The target is thiopurine S-methyltransferase from Hyalangium: MESQFWHERWQQGQIAFHQPEVEKFLGAHFERLGLARGATVFVPLCGKSLDMLWLVSQGYQVVGVELSPIACEAFFSENRIEAATPVTEGPFRVHRAKHQPITLYEGDFFQLSARQTGPLAAFYDRASLIALPPAMRERYAEHFQREMLAPSTSGLLLTVAYQSNTFPGPPFSIPSEEVHRLWGERFQLEQVGQGEEVVGPPTQRISTAKSAWLLTPKAGR

Our starting minibinder is: MEEPVDRAKEVAKELASGYSDDFDDGGYSFVKYQFLPLFYTDATDEDIENAVDKFIDLWLGEDVEDREELKEGFVAVVKELLENR

Every structure and change in binding that follows is computed, not measured.

In the first trial, the binder carrying Tyr33 to Trp and Leu58 to Phe is predicted to outperform the starting design, and it becomes the current lead. In helix 2, Trp33 keeps tyrosine's contacts with the target's Ala127, Ala131 and Pro170, adds Ile130 and Pro171, and hydrogen bonds to the Ala127 backbone. In helix 3, Phe58 reaches beyond the target's Phe167 and Pro201 to Pro168, Gly200 and Gln204. The binder shifts, and its Gln34 hydrogen bonds to the target's Pro170 backbone. Larger rings plausibly cover these mostly nonpolar patches better.

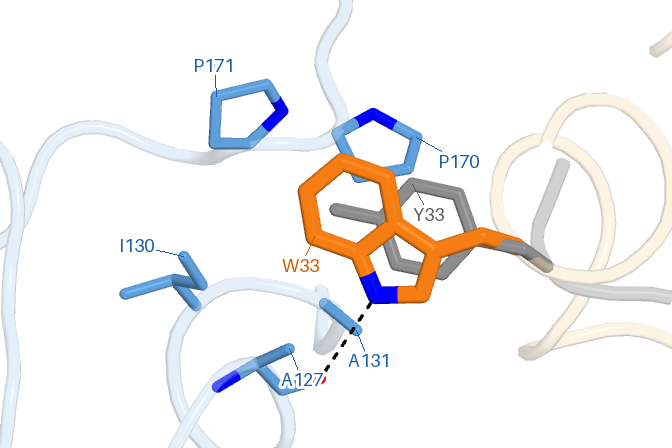
Tyr33 to Trp, old side chain gray and new orange, with target Ala127, Ile130, Ala131, Pro170 and Pro171 in blue. Here and below, any dashes link polar atoms that lie close in one sampled model; some don't hold up in repeat predictions, and the text doesn't count them.

Next, the variant with Ser29 to Thr, Phe58 to Leu and Leu81 to Phe is expected to associate about as readily as the current lead, which we keep. Leu58 gives up the target's Gly200 and Gln204, and the other two positions lose only glancing contacts. This hints that Trp33 matters more in the earlier gain.

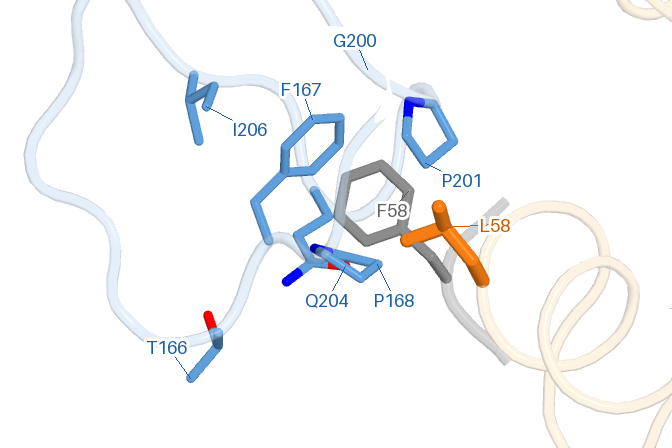
Phe58 to Leu, near target Phe167, Pro168, Gly200 and Pro201.

Once Leu36 to Ile and Phe58 to Met are introduced, the design becomes a weaker binder in the prediction. Ile36 rests against the target's Ala131, but Met58 lets go of the target's Gly200, Pro201 and Gln204. A flexible chain may bridge the two target loops less well than a ring.

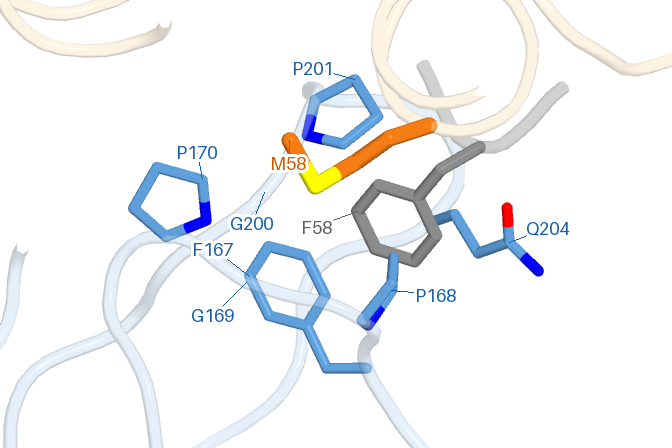
Phe58 to Met, near target Phe167, Pro168, Gly169 and Pro201.

For the binder carrying Asp24 to Leu, Gly27 to Val and Lys32 to Thr, modelled association is on par with the current lead, which stays. Position 24 leaves the target's Phe17, and position 32 loses its salt bridge to the target's Glu66. New hydrogen bonds from binder Asp25 to target Ser49 may compensate.

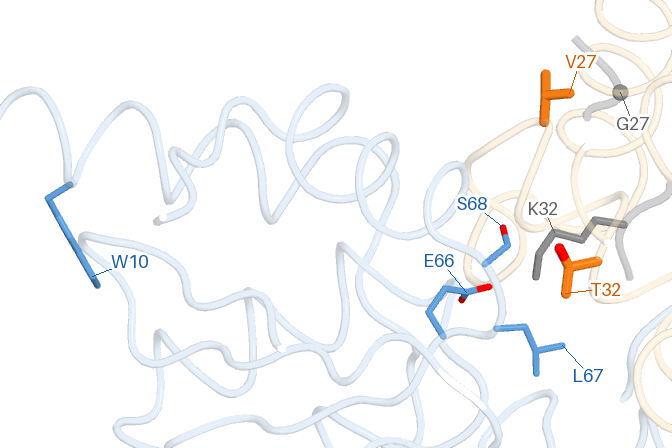
Lys32 to Thr and Gly27 to Val, with target Trp10, Glu66, Leu67 and Ser68.

When you put in Asp25 to Glu, Gly27 to Asp and Glu80 to Pro, predicted affinity falls sharply. In the current lead, Asp25 pairs with the target's Lys48 and Glu80 lies against the target's Trp6. The variant cannot be placed reliably. Proline, lacking a backbone hydrogen bond donor, may disrupt helix 4.

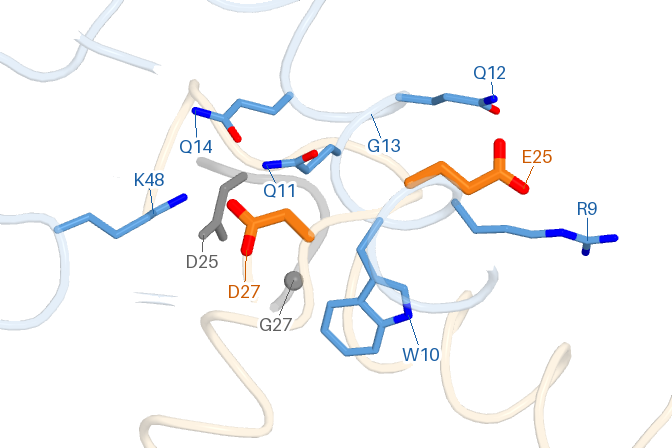
Asp25 to Glu and Gly27 to Asp, overlaid on the earlier pose, with target Trp10, Gln14 and Lys48.

The binder carrying Trp33 to His and Glu80 to Tyr is predicted to underperform the current lead by a wide margin. No dependable arrangement emerges. Histidine is probably too small and polar for tryptophan's nonpolar patch, although the replacement beside the target's Trp6 could also contribute.

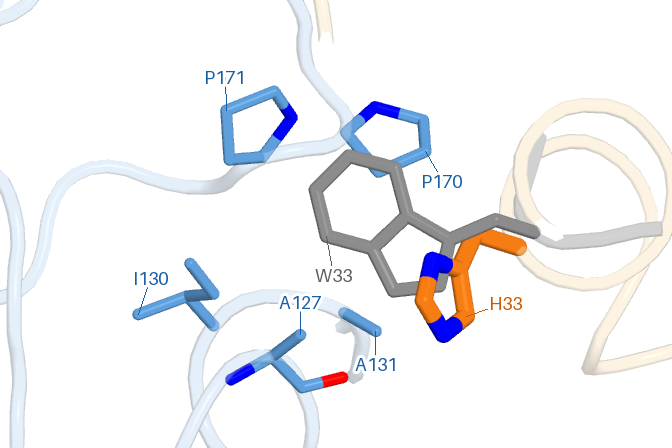
Trp33 to His, among target Ala127, Ile130, Ala131, Pro170 and Pro171.

The variant with Asp24 to Glu and Arg85 to Lys is expected to associate less readily than the current lead. Both loop replacements preserve charge, yet position 24 leaves the target's Phe17 and position 85 leaves the target's Leu67 as the binder moves. Side chain shape seems to count here.

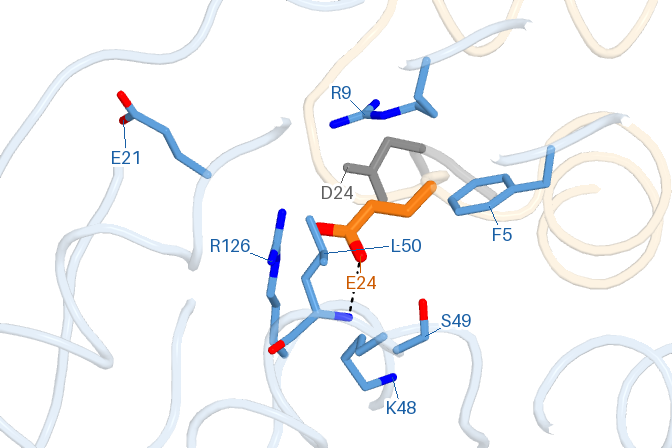
Asp24 to Glu, with the old binder overlaid on the new pose, near target Lys48, Ser49 and Leu50.

Once Tyr28 to Trp, Ser29 to Ala and Glu80 to Met are introduced, computed binding weakens. None of the new residues holds a lasting contact, whereas Tyr28 lies against the target's Trp10 and Ile70, and Glu80 against its Trp6. Greater hydrophobicity does not guarantee better packing.

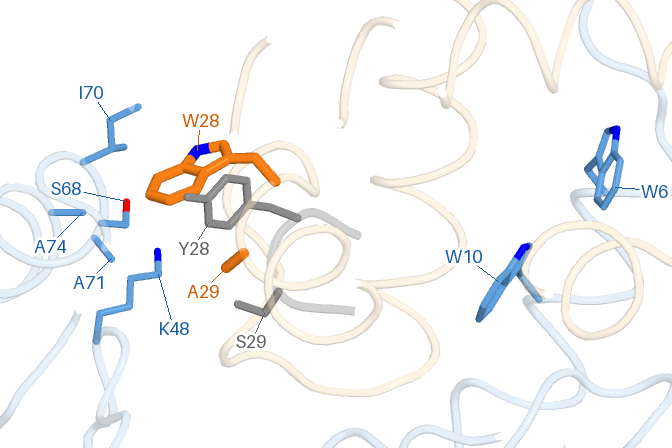
Tyr28 to Trp and Ser29 to Ala, with target Trp10, Lys48 and Ile70.

For the binder carrying Lys9 to Phe and Arg85 to Val, predicted association is strongly disfavored relative to the current lead. Lys9, in helix 1, lies along the target's Trp6 and Trp10, and Arg85 along its Leu67. Long, flexible chains may suit these spots, but the variant's placement is too uncertain to tell.

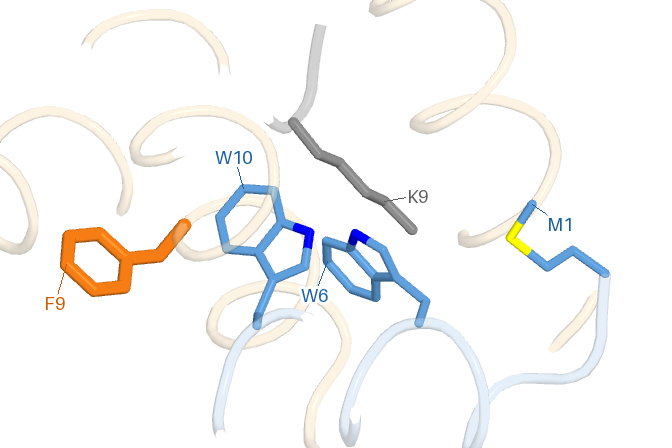
Lys9 to Phe, overlaid on the earlier pose, with target Met1, Trp6 and Trp10.

When you put in Lys9 to Trp, Gln34 to Tyr and Trp59 to His, computed affinity drops steeply. As the binder shifts, Trp9 loses both target tryptophans, Tyr34 lacks the hydrogen bond to target Pro170, and His59 keeps target Pro201 but loses Gly200. Any of these losses could matter.

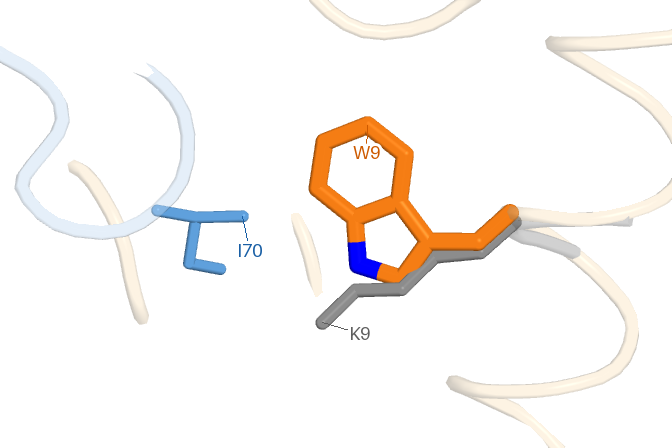
Lys9 to Trp, with the old binder overlaid on the new pose, and target Ile70.

The binder carrying Leu36 to Pro and Pro37 to Phe is predicted to fall far short of the current lead. There, Leu36 grazes the target's Leu45 and Ala131, and Pro37 meets its Pro133. The variant has no trustworthy pose, perhaps because moving the proline distorts helix 2.

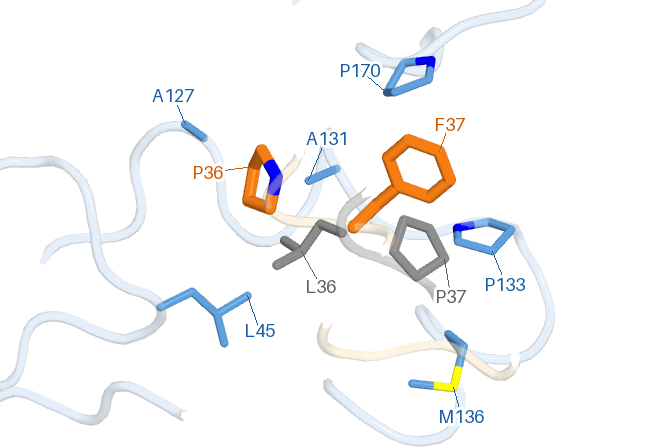
Leu36 to Pro and Pro37 to Phe, with target Leu45, Ala131 and Pro133.

The variant with Lys9 to Ile and Phe58 to Ala is expected to associate far less readily than the current lead. Its position on the target is unresolved. Alanine's methyl group presumably cannot span the target's Phe167 and Pro201, though losing the binder's Lys9 may hurt too.

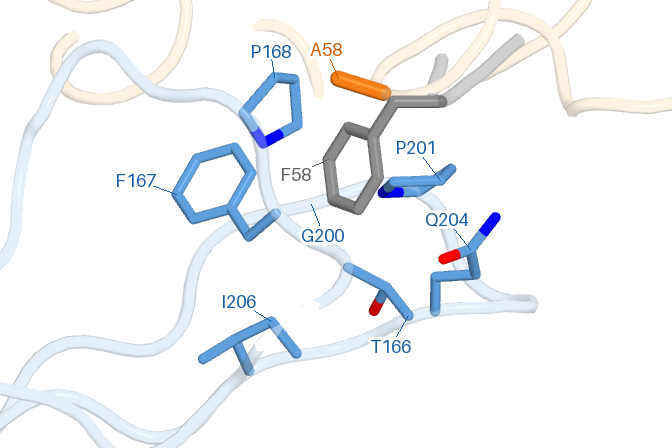
Phe58 to Ala, overlaid on the earlier pose, with target Phe167, Pro168 and Pro201.

Once Lys32 to Tyr, Gln34 to Arg and Asn84 to Gln are introduced, predicted binding becomes much tighter, and all three carry forward into the current lead. Tyr32 trades the salt bridge with the target's Glu66 for a hydrogen bond and packing, still touching its Ser68. Gln84, one carbon longer, settles from helix 4 onto the target's Ile70. Arg34 merely brushes the target's Pro170, giving up the hydrogen bond. Better packing may explain the gain, but the whole binder moves, and no replacement is tested alone.

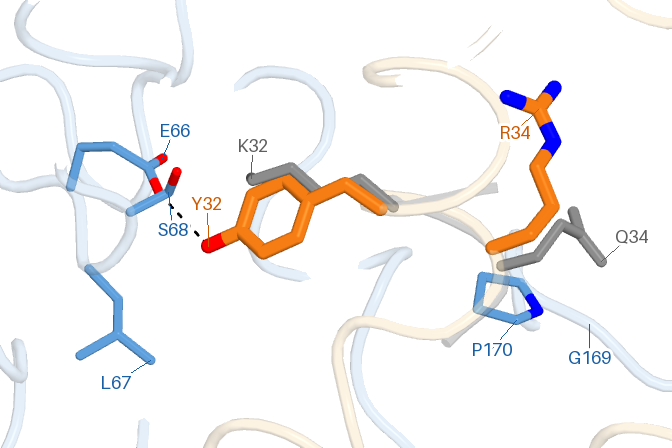
Lys32 to Tyr and Gln34 to Arg, with target Glu66, Ser68 and Pro170.

For the binder carrying Ser17 to Tyr, Phe58 to Leu and Glu65 to His, modelled association is strongly disfavored relative to this new lead. Tyr17 hardly reaches the target, and His65 stays clear. Leu58 loses the target's Gly200 and Ile206, and its backbone hydrogen bond moves from target Gln204 to Thr203. Since leucine is tolerated earlier, either its cost depends on the pose or the other replacements are responsible.

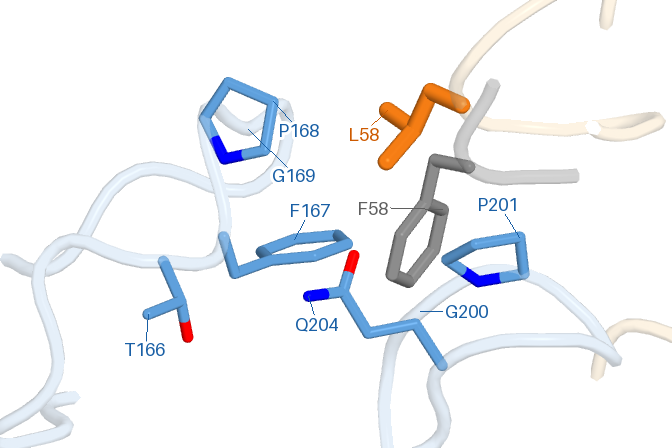
Phe58 to Leu, with target Phe167, Gly200, Pro201 and Gln204.

When you put in Leu15 to Met, Val64 to Leu and Gln84 to Met, expected affinity falls a long way. Met15 gains the target's Pro201, Met84 adds its Pro69, and Leu64 stays clear. But the binder shifts, its Tyr28 loses a hydrogen bond to target Ser68, and its Asp22 approaches target Asp51. That loss and the likely repulsion may outweigh the added packing.

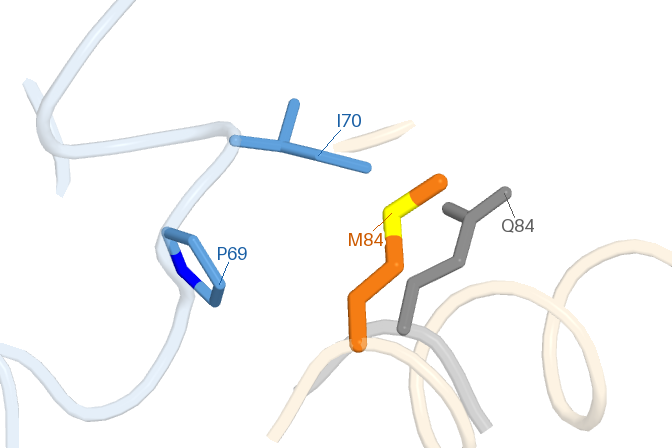
Gln84 to Met, beside target Pro69 and Ile70.

The binder carrying Ser20 to Trp, Trp33 to Val and Arg34 to Glu is predicted to greatly underperform the current lead. No reliable complex emerges. Valine lacks tryptophan's broad ring and side chain hydrogen bond donor, but added bulk near the target's Phe17 or the charge reversal could also be costly.

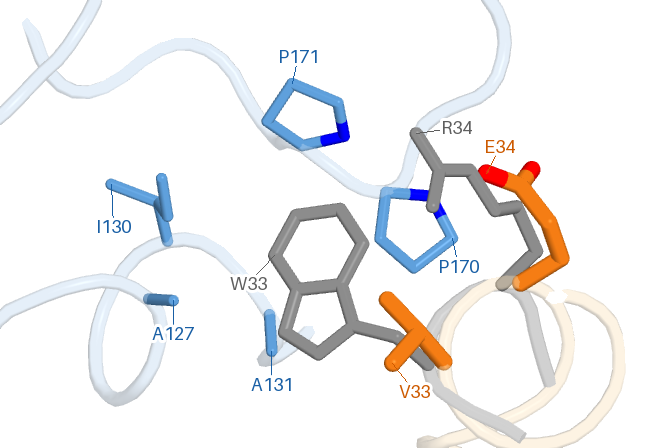
Trp33 to Val and Arg34 to Glu, overlaid on the earlier pose, with target Ala127, Ile130 and Pro170.

The best design overall, predicted to bind far better than the start, therefore carries Tyr32, Trp33, Arg34, Phe58 and Gln84: MEEPVDRAKEVAKELASGYSDDFDDGGYSFVYWRFLPLFYTDATDEDIENAVDKFIDFWLGEDVEDREELKEGFVAVVKELLEQR

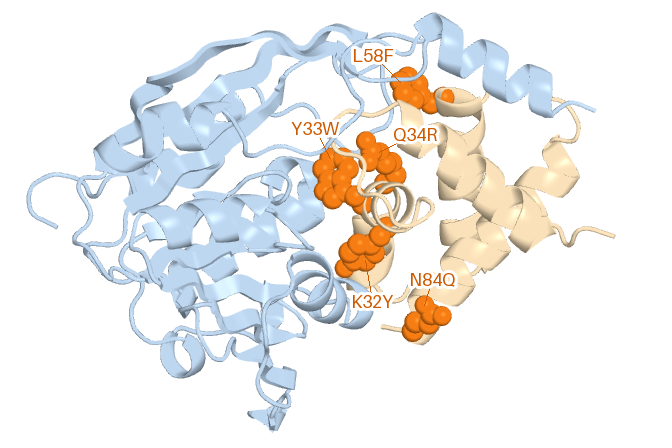
The final complex, target pale blue and binder pale orange, with side chains that differ from the start as orange spheres.

So what does this target want? The predictions favor aromatic side chains on helix 2: tryptophan at 33, covering a nonpolar patch while bonding to the target's Ala127 backbone, and tyrosines at 28 and 32, bonding to its Ser68 and Glu66. On helix 3, they favor Phe58 and Trp59 against the target's loop around Pro201. At the edges, binder Asp25 pairs with target Lys48, while binder Gln84 and Arg85 reach target Ile70 and Leu67. The binder's Tyr40 also packs broadly, though no trial tests it.

The predictions argue against shrinking positions 33 and 58, adding or moving helical prolines, and bringing like charges together. Variants with hydrophobic replacements for the binder's Lys9 also fare poorly. Because every trial combines replacements, each preference is an inference, but together they point to rings that fit the target's nonpolar patches while meeting nearby hydrogen bond partners.